# Side-chain variants of a minibinder against Mini-circle protein

The target was Mini-circle protein from Actinomycetes. Its binding site comprised two proline-containing loops and the neighbouring helices, offering exposed backbone for hydrogen bonds and small nonpolar surfaces for packing.

Target sequence: MPSTTRRRDRRRDTPPPRTGGDETETLRGFLDYLRTSIAAKTEGAPEPQVRTAAVPSGTNPLGLLNHLTFVERSMFLGDDVTDWQATFQAAPTDSVAEVVARYRNAVRQANVVLDGCADLGAPVPRPRSDRPAPSVRWALTHMIEETGRHAGHADILRELVDGTTGR

The binder had 73 residues, arranged as an N-terminal loop and two helices.

Starting sequence: DDERGFGNGTPEQTVRFRRWQIENILANIAYVLKKLKNPDPGERRLLLRLLRISRRNLPIARALLREAEAAAA

Structure prediction before any mutation:
């Protein structure tokens, strides 16, 4: 039985129910599950491992979370990003805690926007930018795809360094 | 789709990115070498693996920088 004393982060432990949710609840539930998972994995990884690229491309777990912060802000808040490649590395002076905090703050602000969305077919209500806003459905689906893909990348990158299998 | 564009920057953006990648590799090597002088218990094997990865990646990153510089010329 659920307990009211477990208000914080209850949903990060499980995906949304298989039945009973409407489309919005299901899409947001999957996205929130992924958001919680990748942030926790990044926060739990030690220095300098979390920013060490196990592969020559430079891909590293902290950089993936930094990139996703920009994607969240661009998608739901309308931020313009002029150099997407650069977002794949956090600044050398950024702590893990700072990057995680910025990601979680971006997620919180994105969820405020989503809380105001009843029609999945409508464009995301964000400030004007050089690109037209996608539908809420497209934005949620894209974020699920990209966040899940990068969570998988982060899992493999960690395994390449220390042998730990992730989820 | 620009947000998926790891490796899809302009030549000039890619030069900046590869230079930054090299600086980060060098910083990680310096950190690991310092820690290896007095490692925490049980940490030595991980530190040596991180060092090996970084040393392998450095010449590759330098080659990628040269390619990016040629493309930007």
């Amino acid at each position: 039985m659920p307990s009211t004393t477990r208000r914080r982060d209850r949903r990060r432990d499980t995906p949304p129910p298989r039945t009973g949710g409407d489309e919005t609840e299901t899409l947001r539930g999957f996205l929130d599950y992924l958001r919680t998972s990748i942030a926790a994995k990044t926060e739990g990884a030690p220095e300098p491992q979390v920013r060490t690229a196990a592969v020559p491309s430079g891909t590293n777990p902290l950089g993936l979370l930094n990139h996703l912060t920009f994607v969240e802000r661009s998608m739901f808040l309308g931020d313009d990003v002029t150099d997407w490649q650069a977002t794949f590395q956090a600044a050398p002076t950024d702590s893990v805690a700072e990057v995680v905090a910025r990601y979680r703050n971006a997620v919180r602000q994105a969820n405020v926007v989503l809380d105001g969305c009843a029609d999945l077919g409508a464009p995301v209500p964000r400030p004007r930018s050089d690109r037209p806003a996608p539908s809420v459905r497209w934005a949620l689906t894209h974020m699920i795809e990209e966040t899940g893909r990068h969570a998988g990348h982060a899992d493999i990158l960690r395994e390449l360094v220390d042998g730990t299998t992730g989820r | 789709d620009d947000e998926r564009g790891f490796g899809n920057g302009t030549p000039e953006q890619t030069v900046r990115f590869r230079r930054w990648q090299i600086e980060n590799i060098l910083a990680n090597i310096a950190y690991v070498l310092k820690k290896l002088k007095n490692p925490d218990p049980g940490e030595r094997r991980l530190l040596l693996r991180l060092l090996r990865i970084s040393r392998r990646n450095l010449p590759i990153a330098r080659a990628l920088l040269r390619e990016a510089e040629a493309a930007a010329a």

All structures and outcomes were computed rather than measured, so experiments might show different effects. Each variant was made from, and compared with, the best design so far, and mutations were carried forward only where stated.

## 1. R49V+I53M

In binder helix 2, R49 hydrogen-bonded to the backbone of target L160 and V161, while I53 lay against target A54 and V161. The pair was expected to reduce affinity. No reliable binding pose emerged. Valine cannot make arginine's side-chain hydrogen bonds, a plausible cost, although methionine may also have contributed.

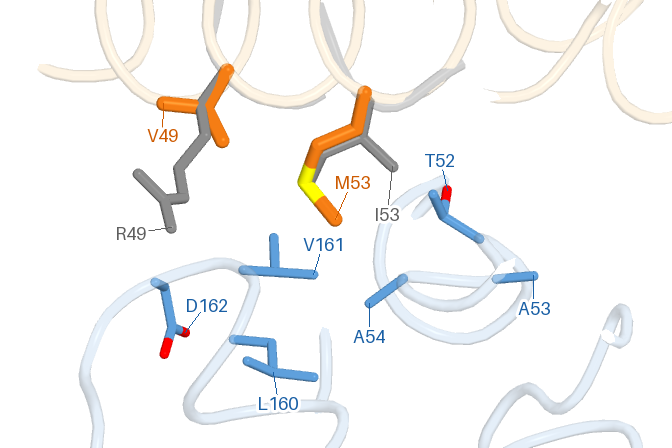
R49V+I53M laid onto the earlier pose near target A54, L160 and V161, with old side chains gray, new ones orange and target residues blue. Only one of the repeated predictions is pictured each time, with dashes for its possible hydrogen bonds; the description keeps to bonds found in a majority of the models.

## 2. R4K+N28H

Binder R4, in the loop, had no persistent partner, and N28, in helix 1, only grazed target P48, R51 and T52. These mutations were expected to reduce affinity. The binder could not be placed with confidence, and the sparse original contacts did not explain why.

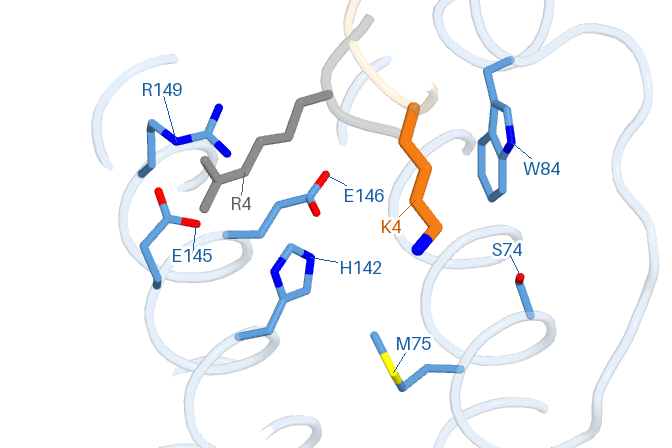
R4K near target W84, H142, E145 and E146.

## 3. N57Q

Binder N57, in helix 2, hydrogen-bonded to the backbone of target A53. Lengthening it by one methylene was expected to enhance affinity greatly, and N57Q was carried forward. Glutamine bonded instead to the backbone of target A54 and rested against V55. Binder F17 also gained a backbone hydrogen bond to target Q89, and binder L64 met target P56. The longer reach probably let the helix sit better along this target loop.

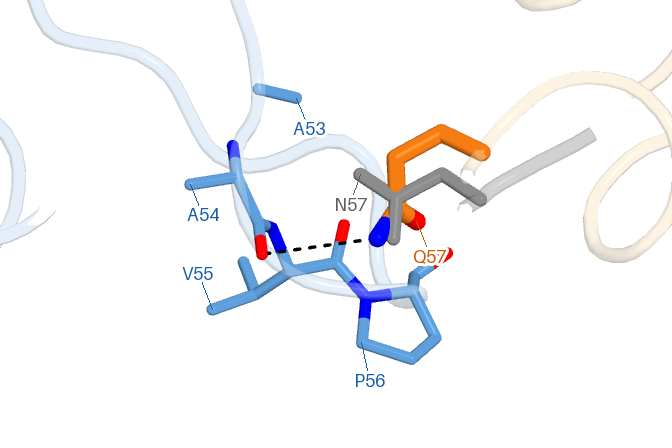
N57Q beside target A53, A54, V55 and P56.

## 4. D2L+L46V

Binder D2, in the loop, touched target W84, while L46, in helix 2, brushed target P46, Q49, V161 and D162. Predicted affinity was essentially unchanged. L2 lay against target H153, I156 and L157 and made a backbone hydrogen bond to S57. Binder F6 exchanged target S57 for H150 and H153, suggesting that the loop had traded one set of contacts for another of similar value.

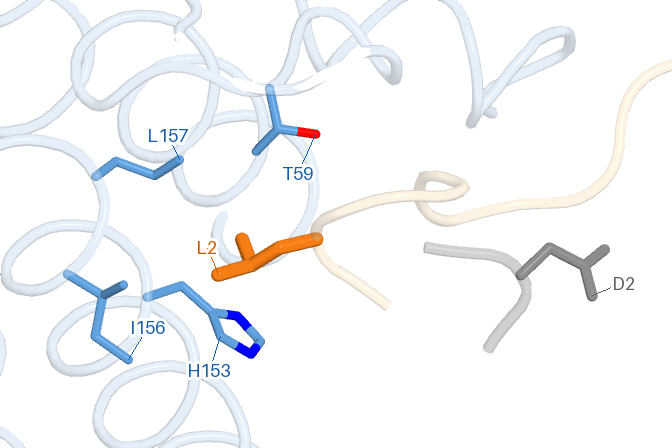
D2L near target H153, I156 and L157, with the old binder laid onto the new pose.

## 5. F17W+I60E

Binder F17, in helix 1, rested on target Q85 and Q89, and I60, in helix 2, covered target P56. Together, the mutations were expected to reduce affinity sharply. No dependable pose was obtained. The larger indole may have been crowded, or glutamate may have been a poor partner for the nonpolar proline ring.

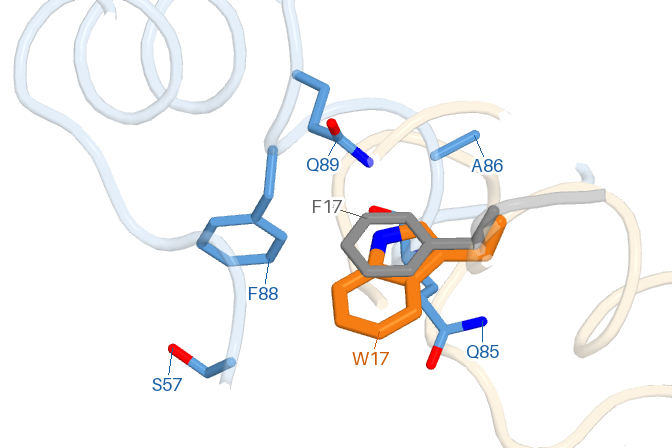
F17W laid onto the earlier pose near target Q85, F88 and Q89.

## 6. E3D+F6M

In the binder loop, E3 hydrogen-bonded to target H67 and H142, touched W84 and lay near the like-charged E146. Binder F6 contacted target S57, T59 and F88. Little change in affinity was expected. D3 formed a salt bridge with target R149 but sat near E145 and E146, so attraction and repulsion may have cancelled. M6 kept the phenylalanine's partners and added target G58 and a backbone hydrogen bond to Q85.

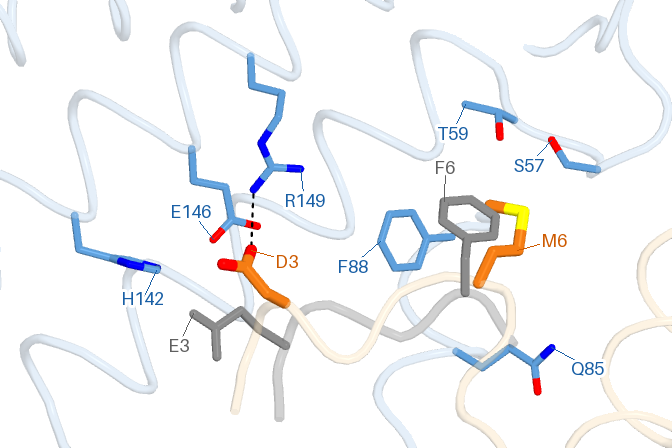
E3D+F6M with target S57, F88, E146 and R149.

## 7. F6M+L46K

Binder F6 lay against target S57, T59 and F88, and binder L46 sat lightly against target P46, Q49, V161 and D162. A large reduction in affinity was predicted. M6 retained target T59 and F88, K46 found no lasting partner, and binder F17 lost its bond to target Q89. Because F6M had been tolerated alongside E3D, lysine was the likelier cause, though it was not tested alone.

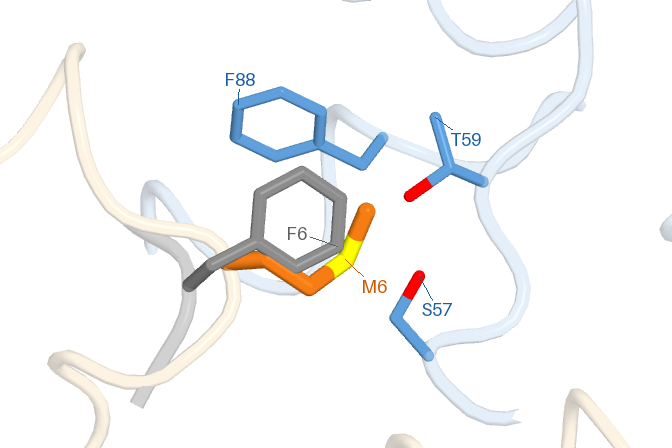
F6M beside target S57, T59 and F88.

## 8. Q13H+E23I

In binder helix 1, Q13 hydrogen-bonded to the backbone of target T82 and touched D83, while E23 contacted target P92. This combination was expected to reduce affinity strongly, and its pose was uncertain. The rigid histidine ring may have missed the backbone bond, but its effect could not be separated from that of E23I.

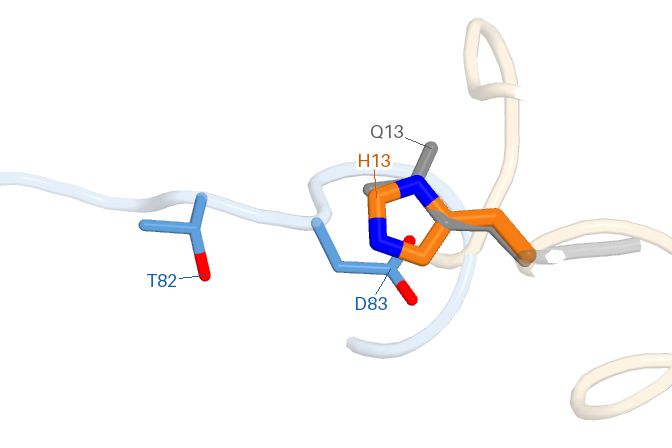
Q13H laid onto the earlier pose beside target T82 and D83.

## 9. F6L+N28W

Binder F6 contacted target S57, T59 and F88, and binder N28 now leaned on target P48. Affinity was expected to fall steeply. The prediction settled on no convincing arrangement. Since position 6 had accommodated methionine in variant 6, the bulk of tryptophan beside target P48 was the more plausible, if unproven, problem.

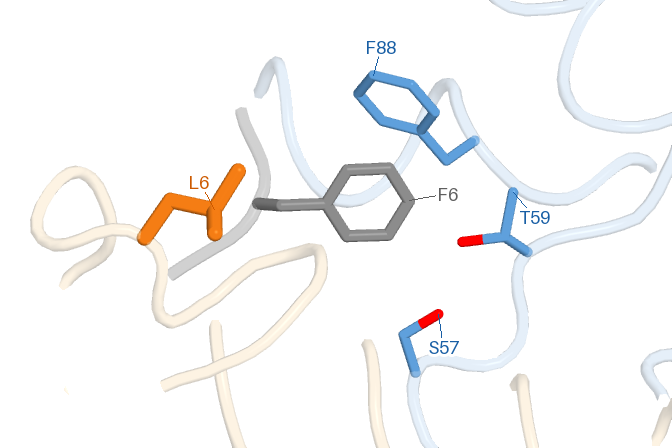
F6L laid onto the earlier pose near target S57, T59 and F88.

## 10. I53L

Binder I53 bridged target A54 and V161. Its isomer leucine was expected to reduce affinity. L53 kept the V161 contact but lost A54, suggesting that isoleucine's branch close to the backbone helped it touch both sides. That reading also fitted variant 1, which contained unbranched methionine here.

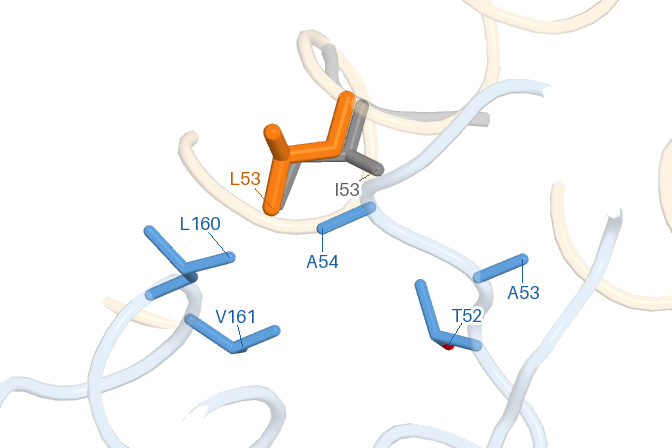
I53L with target A54, L160 and V161.

## 11. L46R

Binder L46 made only glancing contact with target P46, Q49, V161 and D162. Arginine here was expected to reduce affinity greatly. R46 skimmed target P46 and Q49 without forming a salt bridge to D162, and binder F17 and R18 lost their hydrogen bonds to target Q89 and S57, respectively. Taken with the lysine and valine variants, this suggested that a long, charged side chain unsettled the interface where a compact nonpolar one did not.

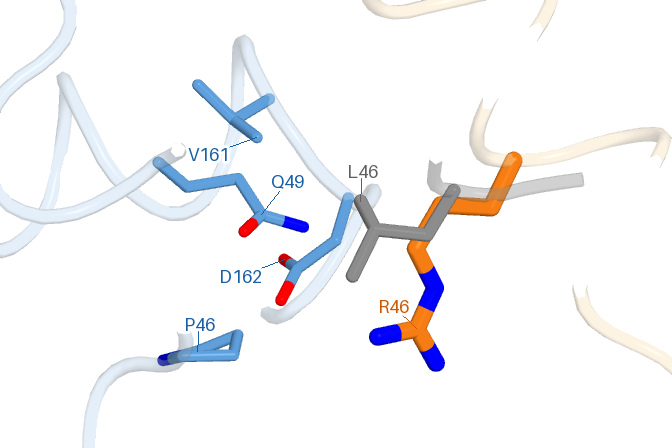
L46R near target P46, Q49, V161 and D162.

## 12. Q57M

Binder Q57 hydrogen-bonded to the backbone of target A54 and touched V55. Methionine was expected to leave affinity about the same, and glutamine stayed. M57 lay against both target residues without the hydrogen bond. Length and packing therefore seemed to matter more than the amide, which the shorter asparagine also carried.

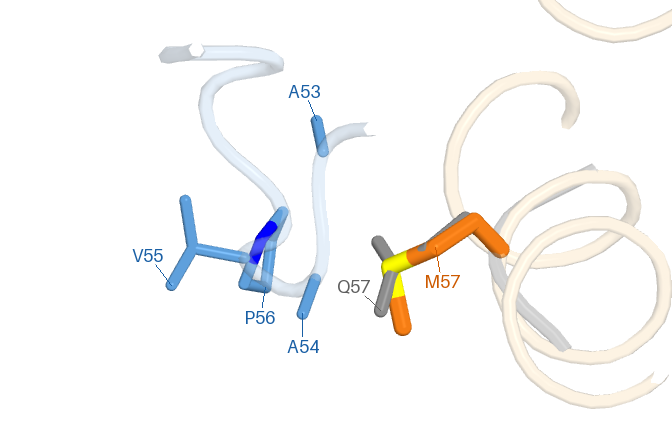
Q57M beside target A54, V55 and P56.

## 13. N24I

Binder N24, in helix 1, hydrogen-bonded to target Q89 and touched P92. The mutation was expected to reduce affinity severely. No trustworthy pose remained. Isoleucine lacks the polar amide and branches near the backbone, so either lost bonding or crowding could have been responsible.

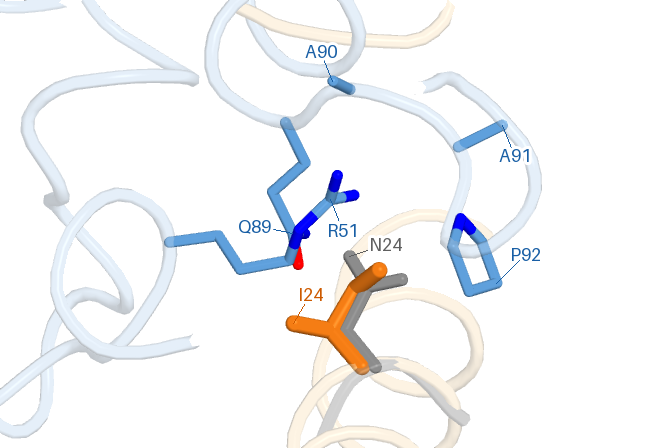
N24I laid onto the earlier pose near target R51, Q89 and P92.

## 14. F6V

The ring of binder F6 met target S57, T59 and F88. With valine, predicted affinity remained comparable. V6 contacted target S57 and Q85, while binder R18 lost its bond to the target S57 backbone. An aromatic ring thus appeared dispensable at this loop position.

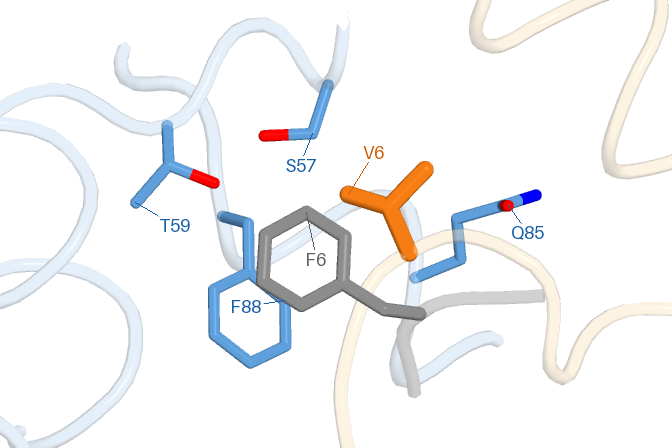
F6V with target S57, T59, Q85 and F88.

## 15. R18V+Y31F

In binder helix 1, R18 hydrogen-bonded to the backbone of target S57, and Y31 rested on target E47 and P48. The pair was expected to reduce affinity by a wide margin. The binder adopted a different pose, with V18 lacking a stable partner and F31 against target V55 and P56. Losing either the arginine or the tyrosine hydroxyl may have allowed the shift.

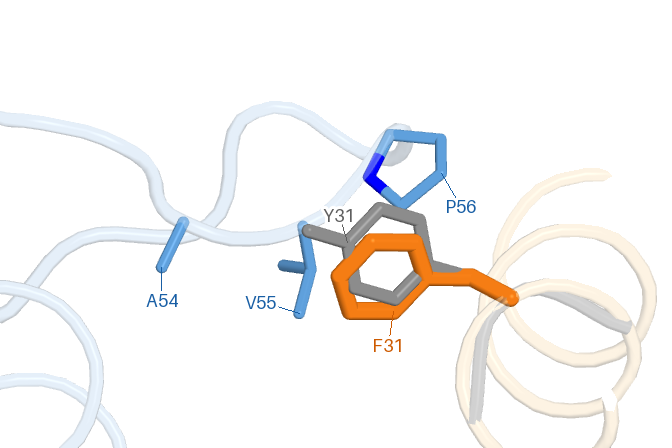
Y31F near target A54, V55 and P56, with the old binder laid onto the new pose.

## 16. N28V+L50I

Binder N28 touched target P48, while binder L50, in helix 2, sat among target P48, Q49, T52 and V161. These mutations were expected to enhance affinity, and both entered the best design so far. V28 reached target R51 as well as P48, and I50 kept the leucine's partners. Elsewhere, binder Q21 gained target G58, while binder R18 and L64 lost their contacts with target S57 and P56. Small, nonpolar valine may have suited the P48 surface better than asparagine, histidine or tryptophan, but neither mutation was isolated.

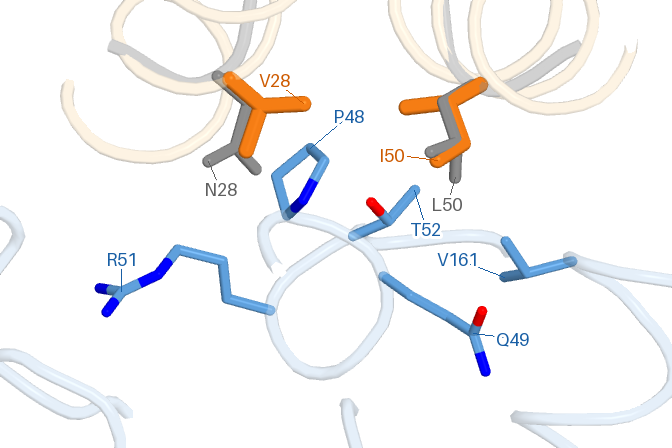
N28V+L50I with target P48, Q49, R51, T52 and V161.

## 17. F6I+Q21N

Binder F6 now only skimmed target S57, T59, Q85 and F88. Binder Q21, in helix 1, hydrogen-bonded to the backbone of target P56 and touched G58. Enhanced affinity was predicted, and both mutations were kept. I6 settled against target F88, while N21 hydrogen-bonded to the target S57 backbone and to Q89. Binder F17 also gained contact with target F88, as did binder W20 and N24 with target Q89. The shorter amide may have helped by linking the two target loops, although F6I could have shared the credit.

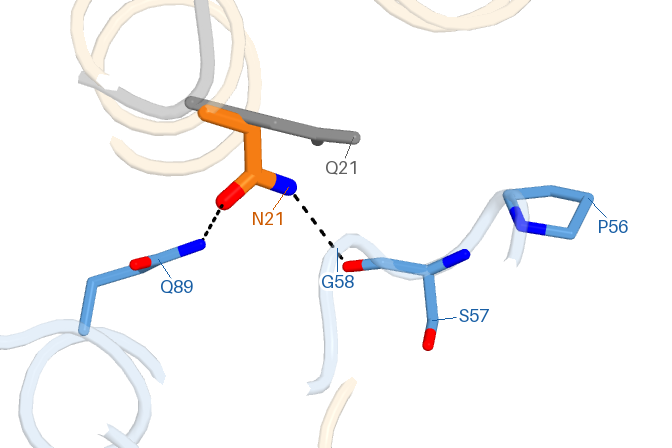
Q21N with target P56, S57, G58 and Q89.

## Final design and the target's preferences

The best design overall carried F6I+Q21N+N28V+L50I+N57Q. Its interface was modelled with confidence, and its expected affinity was far higher than that of the starting design.

Final sequence: DDERGIGNGTPEQTVRFRRWNIENILAVIAYVLKKLKNPDPGERRLLLRILRISRRQLPIARALLREAEAAAA

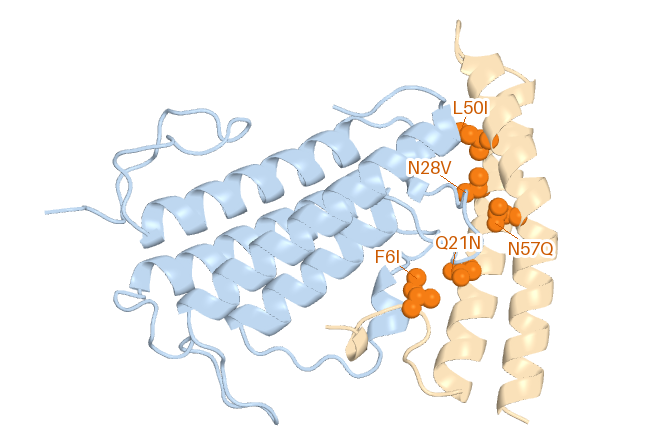
The whole final complex, with the target pale blue, the binder pale orange and side chains that differ from the start as orange spheres.

On binder helix 2, the predictions favored aliphatic packing combined with hydrogen bonds to exposed target backbone. Isoleucines at 50 and 53 linked the target's P48–A54 stretch to V161, and binder R49 bonded to the backbone of target L160 and V161. Position 57 did best with the reach of glutamine or methionine toward target A54 and V55, while binder I60 and L64 covered target P56.

On helix 1, the favored design had short amides at 21 and 24 beside target Q89, and valine at 28 against target P48. Binder F17, W20 and Y31 supplied aromatic packing, and Q13, T14 and R16 made polar contacts with target T82, Q85 and D83, respectively, though none of these six was mutated alone. The binder loop was more permissive, accepting several nonpolar residues at position 6.

The predictions disfavored positive charge at binder position 46, isoleucine at 24, leucine at 53 and asparagine at 57. Less certainly, because the evidence came from paired mutations, they argued against rings at 28, extra bulk at 17, charge at 60 and replacing the backbone-binding side chains at 13 and 49.